Q: An arginine on a helix, beside a cluster of tyrosines, marks this site on a cysteine methyltransferase from Thermoplasmata.

The target is: MNLSEYTYYLVRQIPAGRISTYGAVAKALGNKRYARAVGKYMNKNPDADTMPCFKIVKSDGSLGGFGLGIDDKIRRLKKDGIDVKDGKIINFKQVFFDDFITEYPLKKNKL

The starting nanobody is: EVQLVESGGGVVQPGGSLRLSCAASGFTIRFQQMYWYRQAAGIERELIASIFLPFVINYVDSVKGRFTISRDNSENTMYLQMNSLRAEDTGLYYCAKPKTYITLLTPVSLEDLYWGQGTLVTVSS

Backbone model:
């Protein structure tokens, strides 16, 4: 299992209307030092329509980068019901998600 | 443009094997949730297998142990290896992918999927 696959597995867990941070995903990967690698994977997004990398922002609520550009990231956030103003997430604490399932599924997954 | 093209269907005797292919274009399958569905005559399409990552694979009970879903990222192609085929496996087999992002825990409605044209599998003596 490689770090990028595990990173995208975690990103797919973020519910609709919620966001997370590079640091929270890195912590779920096992070490906060992975935050830069998480940023790299978010920018390389393999499919912007089906992999919700737009939901990963900085811990101060600012948006960070996005491979399709910041305006596209804002558009996708707003379409998901996330309020953005002046380059920052509105109500960050209310929409923040970090309750990741970090056990790799050697166990059966449900359909 | 997203396209899914199934192939590898045919006529096979009970107990036989077939390998279905789903060639994808317009997106990269490596990190994509992908599905196999089948449809017997007169009934609705049923989900039979799904793959997201090599360690995130699911089957319905009726095919578990007989069918194996896989993909080759370098060929951008998903596969369904079908062994120990039975008459009840007869049907039109479709691959599918979501139109928008999904969470791992949320069921997907049929209208929220892109579909291929299907490939026919007939299991008869």
């Amino acid at each position: 299992m490689n770090l990028s696959e595990y990173t995208y597995y975690l990103v797919r867990q973020i519910p609709a209307g919620r966001i997370s941070t590079y640091g929270a995903v890195a912590k779920a990967l096992g070490n906060k030092r992975y935050a830069r690698a998480v940023g790299k994977y978010m920018n390389k997004n393999p499919d912007a329509d089906t992999m919700p990398c737009f939901k990963i922002v900085k811990s101060d609520g600012s948006l960070g980068g996005f491979g399709l550009g910041i305006d596209d990231k804002i558009r996708r956030l707003k379409k998901d019901g996330i309020d953005v103003k002046d380059g920052k997430i509105i109500n960050f604490k209310q929409v923040f998600f970090d309750d990741f399932i970090t056990e790799y599924p050697l166990k059966k997954n449900k359909l | 443009e997203v396209q899914l093209v199934e192939s590898g269907g045919g006529v096979v005797q009970p107990g036989g094997s077939l390998r279905l292919s789903c060639a994808a274009s317009g997106f990269t399958i490596r990190f994509q949730q992908m599905y196999w569905y089948r449809q017997a005559a007169g009934i609705e399409r049923e989900l039979i297998a799904s793959i997201f990552l090599p360690f995130v694979i699911n089957y319905v009970d009726s095919v578990k142990g007989r069918f194996t879903i896989s993909r080759d990222n370098s060929e951008n192609t998903m596969y369904l290896q079908m062994n120990s085929l039975r008459a009840e496996d007869t049907g039109l087999y479709y691959c599918a992918k979501p139109k928008t992002y999904i969470t791992l825990l949320t069921p997907v409605s049929l209208e929220d999927l892109y579909w291929g044209q299907g490939t026919l599998v007939t299991v008869s003596s």

How should I read the comparisons between its variants?

A: Every structure and every effect on binding is computed, not measured. Residues are numbered sequentially along each chain, without an antibody scheme.

Q: In CDR2, binder P54 only grazes target E5. What does P54S do?

A: The modelled interaction stays about the same, so proline remains. Serine hydrogen-bonds to E5, but binder F31 loses its contact there, perhaps cancelling the gain.

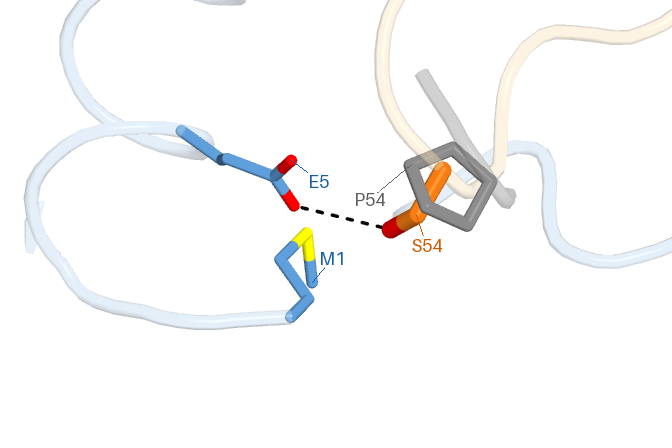
P54S near target M1 and E5, with the old side chain gray, the new one orange and target residues blue. In every panel, a dashed line is a polar contact in that particular model; the discussion ignores those that don't recur across predictions.

Q: Binder Q33, in CDR1, brushes target R12. What about Q33W?

A: The modelled interaction gets much weaker, and the mutation is dropped. No reliable pose emerges; tryptophan may simply be too bulky here.

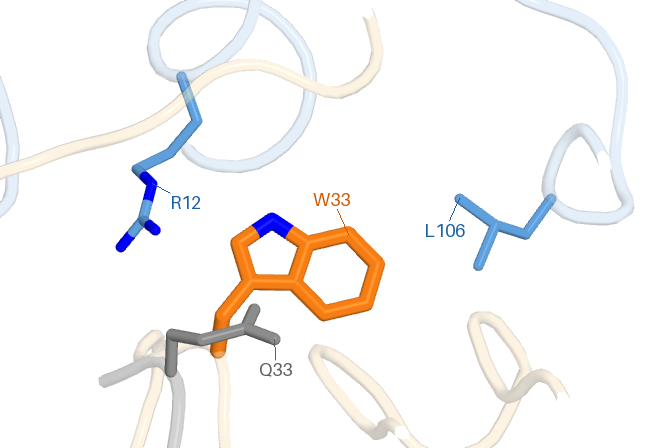
Q33W with target R12 and L106.

Q: Binder L104, in CDR3, rests against target Y9 and R12. How does L104Y compare?

A: Predicted strength hardly moves, so leucine stays. Tyrosine keeps the Y9 contact and adds a hydrogen bond to it but gives up the packing against R12, possibly an even trade.

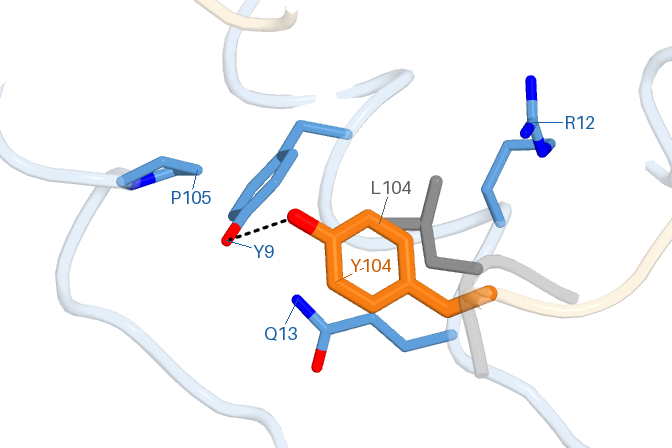
L104Y among target Y9, R12, Q13 and P105.

Q: Its neighbour T103 lightly touches target R12, I14, P15 and A16. And T103S?

A: This strengthens the modelled interaction and becomes the best design so far. Serine only skims target R12 through P15, but the pose shifts. Binder Y101 gains packing and a hydrogen bond with target R12, and binder F31 trades target E5 for M51. Binder L53 leaves target Y9, and binder K97 loses its salt bridge to target D47. The smaller side chain may let the loop settle differently.

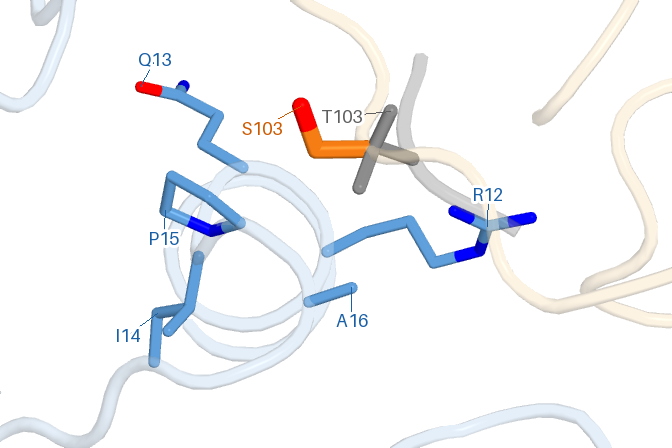
T103S beside target R12 through A16.

Q: Binder Y101 now hydrogen-bonds to the backbone of target R12 and I14 and lies against R12, A16, P52 and K55. What follows from Y101T?

A: A weaker modelled interaction, so tyrosine is kept. Threonine touches target R12 and bonds to the D49 backbone, while binder F55 picks up target Y6. The short side chain probably cannot span the surface the ring covers.

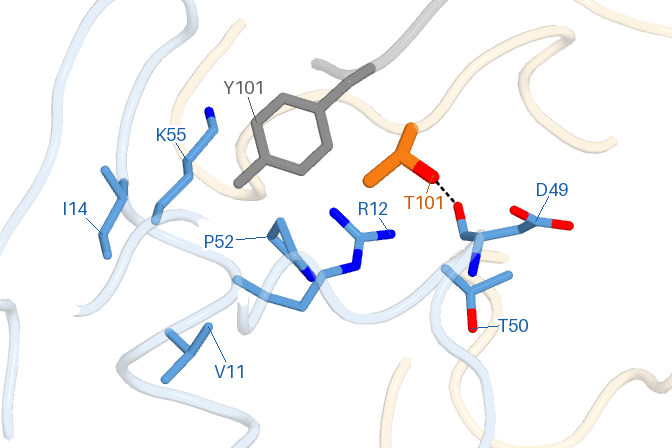
Y101T with target R12, I14, D49, P52 and K55.

Q: Binder S103 skims target R12 through P15. What happens with S103R?

A: The modelled interaction weakens sharply, and serine stays. There is no dependable pose to inspect, but the order of serine, then threonine, then arginine suggests limited room.

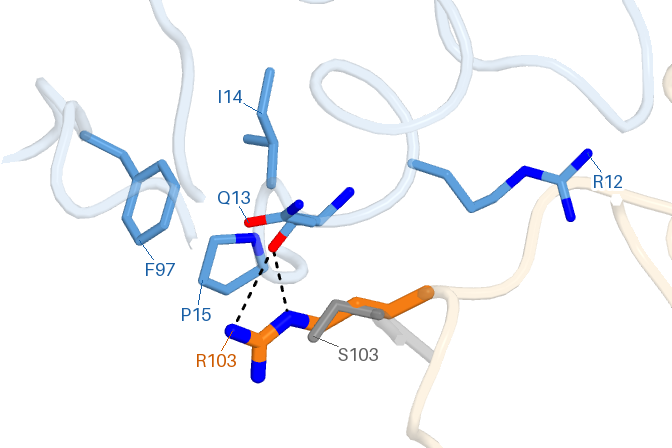
S103R beside target R12 through P15.

Q: In CDR1, binder Q32 leans on target T50. How does the Q32V round go?

A: The modelled interaction gets stronger, and V32 joins S103 in the best design so far. Valine sits against target D47 in a shifted pose. Binder R30 forms a salt bridge with target E5, binder F31 returns from target M51 to E5, and binder Q33 hydrogen-bonds to target R12, which binder Y101 releases. The benefit may come from this rearrangement as much as from valine's own contact.

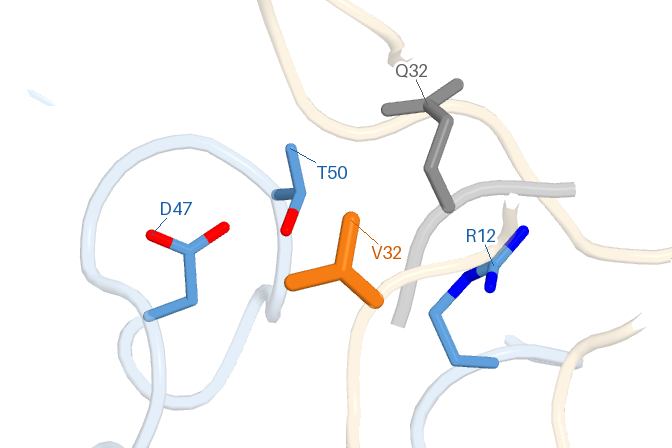
Q32V with target R12, D47 and T50.

Q: Binder F52, in CDR2, nestles against target Y8, R12 and M51. What does F52Y change?

A: It makes the modelled interaction much weaker and is not kept. Tyrosine bonds to the backbone of target Y8 and contacts Y9, R12 and M51, so the contacts do not explain the drop. Burying a hydroxyl may be costly.

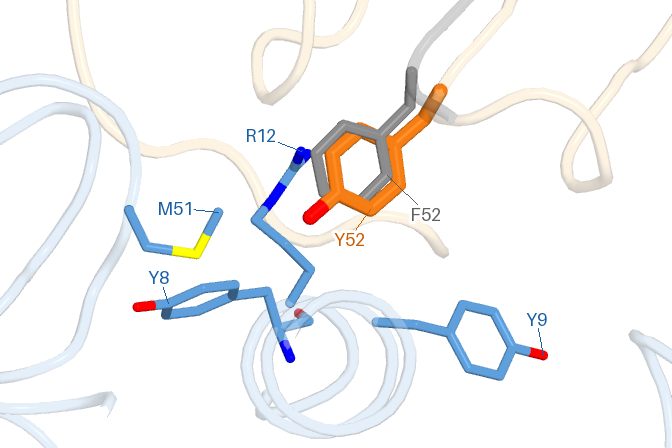
F52Y among target Y8, Y9, R12 and M51.

Q: Binder L53 currently lies against target E5 and Y9. What about L53T?

A: Leucine stays, as the modelled interaction becomes far weaker. No trustworthy pose results; the shorter, more polar threonine may cover Y9 poorly.

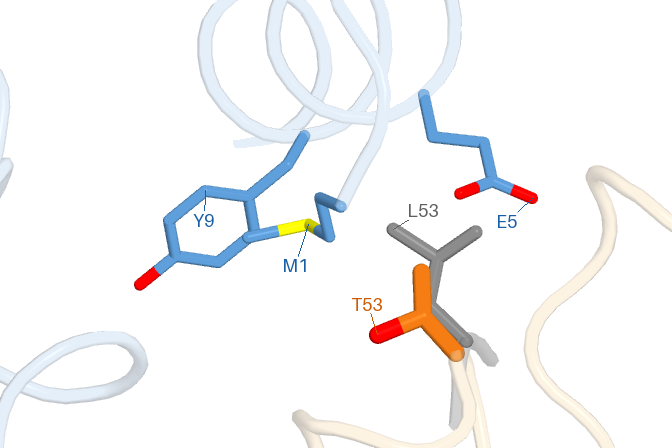
L53T near target M1, E5 and Y9.

Q: Back at binder F52, against target Y8, R12 and M51, how does F52D fare?

A: The modelled interaction is much weaker, so phenylalanine remains. Aspartate forms a salt bridge with target R12, and binder Y101 regains contact there, but the ring's packing disappears. Binder V32, Q33 and F55 also lose target D47, R12 and Y9, respectively. Both replacements suggest that this spot prefers a nonpolar ring, despite the nearby charge.

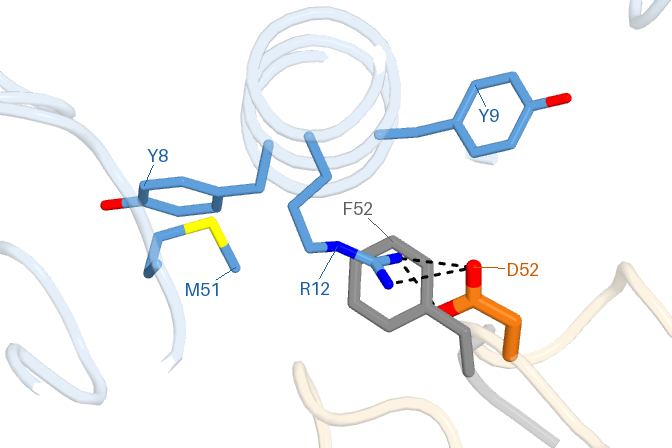
F52D among target Y8, Y9, R12 and M51.

Q: And L53R, at the binder leucine touching target E5 and Y9?

A: That greatly weakens the modelled interaction and is set aside. Arginine could in principle pair with E5, but no convincing pose appears. Together with threonine, this points to a need for hydrophobic packing.

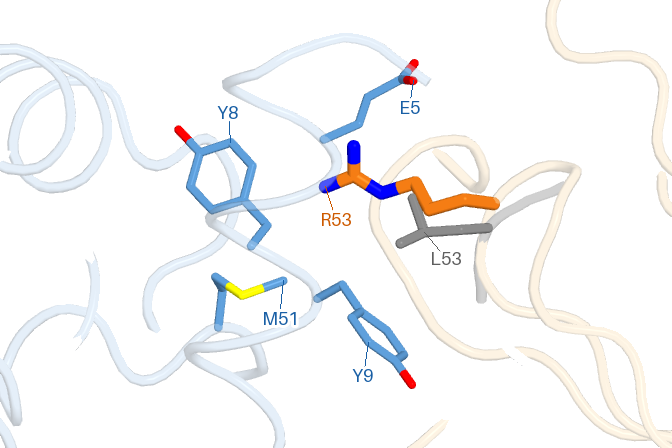
L53R with target E5, Y8, Y9 and M51.

Q: Binder R30 has that salt bridge to target E5. What does R30N do?

A: It leaves the modelled interaction essentially unchanged, and arginine stays. Asparagine makes no lasting target contact, so the bridge probably contributes little, as is common when water competes for charges.

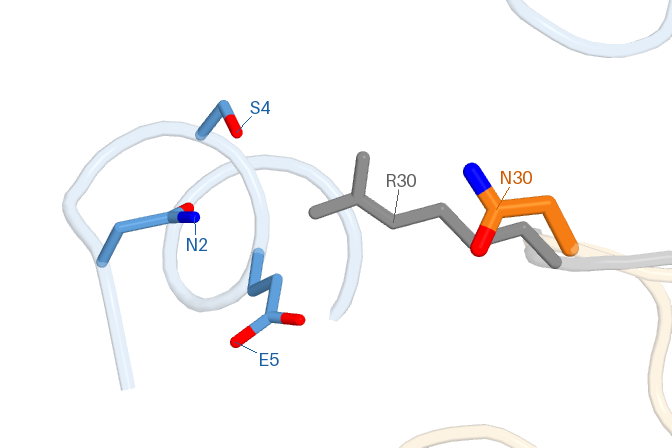
R30N near target N2, S4 and E5.

Q: Binder V108, in CDR3, has no consistent contact with the target. What about V108P?

A: The modelled interaction gets weaker, so valine is retained. Proline makes no stable contact either, yet binder L53 loses target Y9. A more constrained loop backbone might affect the fit indirectly.

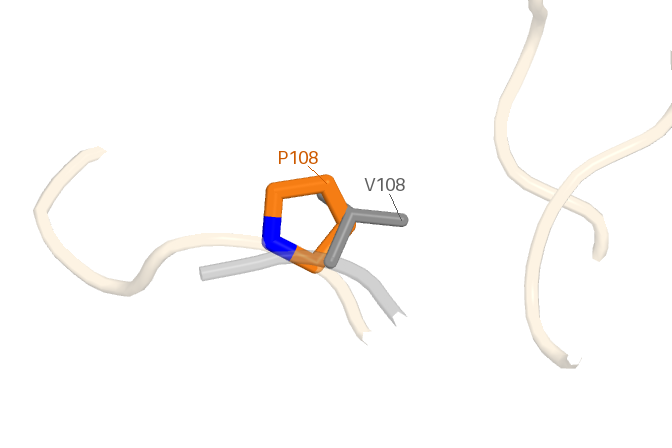
V108P, with no target residue close enough to draw.

Q: Binder P98, also in CDR3, just reaches target T50. How does P98L compare?

A: The modelled interaction grows stronger, and L98 is carried into the best design so far. Leucine packs against T50, plausibly filling space that proline leaves open.

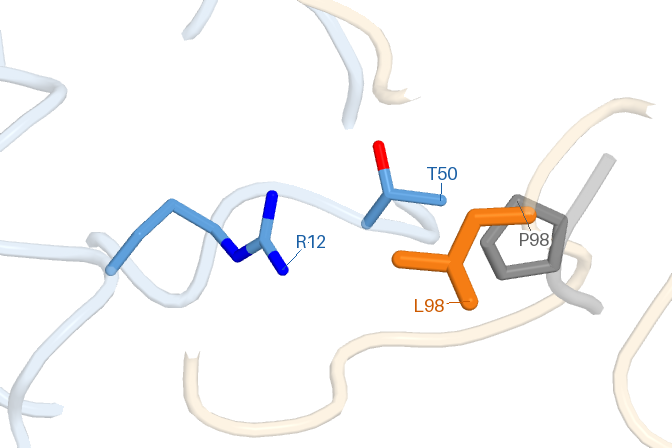
P98L with target R12 and T50.

Q: In CDR1, binder F31 contacts target E5, Y8 and P46. What comes of F31P?

A: It weakens the modelled interaction and is discarded. Proline keeps only P46, although binder F55 gains target M1. Losing the ring's reach to E5 and Y8 is the likely cost.

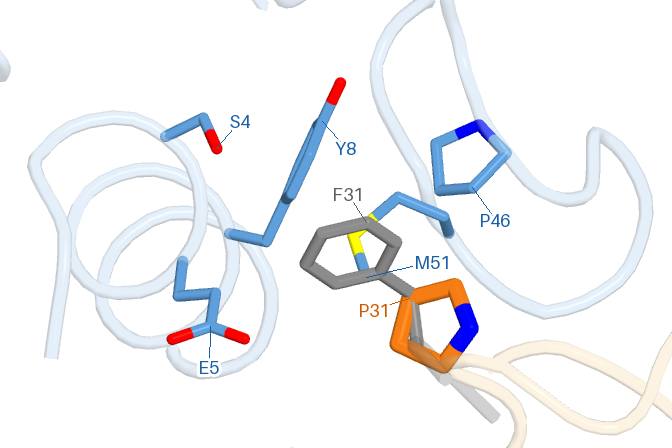
F31P among target E5, Y8, P46 and M51.

Q: Binder L98 sits against target T50. And L98Y?

A: The modelled interaction comes out weaker, so leucine holds. Tyrosine merely grazes target R12 and T50, while binder P54 gains packing with target E5. Leucine's shape seems to fit better than either proline or a large aromatic ring.

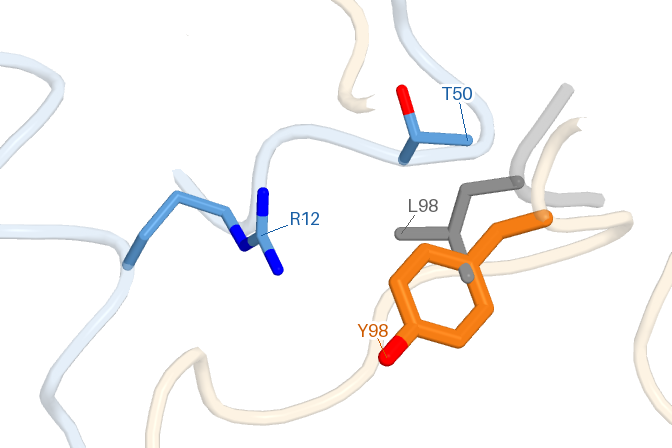
L98Y with target R12 and T50.

Q: Which variant ranks highest overall?

A: The one combining Q32V, P98L and T103S. Its interface is confidently predicted, and its modelled interaction is much stronger than the starting design's.

Its sequence is: EVQLVESGGGVVQPGGSLRLSCAASGFTIRFVQMYWYRQAAGIERELIASIFLPFVINYVDSVKGRFTISRDNSENTMYLQMNSLRAEDTGLYYCAKLKTYISLLTPVSLEDLYWGQGTLVTVSS

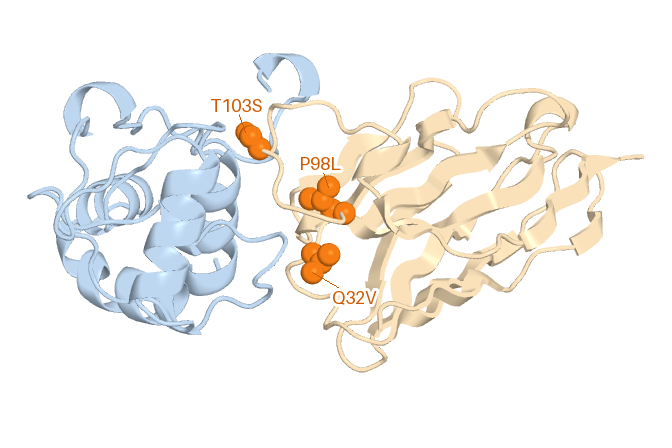
The final complex, with the target pale blue, the binder pale orange and side chains that differ from the start as orange spheres.

Q: What does this target want from a binder?

A: The predictions favor hydrophobic side chains along the target helix bearing E5, Y8, Y9 and R12: phenylalanine at binder positions 31 and 52, and leucine at 53. Binder F55 and V56 also cover Y9 but are untested, while position 104 accepts leucine or tyrosine.

Against the target loop from D47 to P52, they favor valine at binder 32, leucine at 98 and tyrosine at 101, which also hydrogen-bonds to target D80. A small serine suits binder 103, where it bonds to the backbone of target Q13 in the final model.

They disfavor bulk at binder 33 and 103, tyrosine at 98, proline at 31, 98 and 108, and added polarity at 52 or 53, even when the target offers an opposite charge nearby.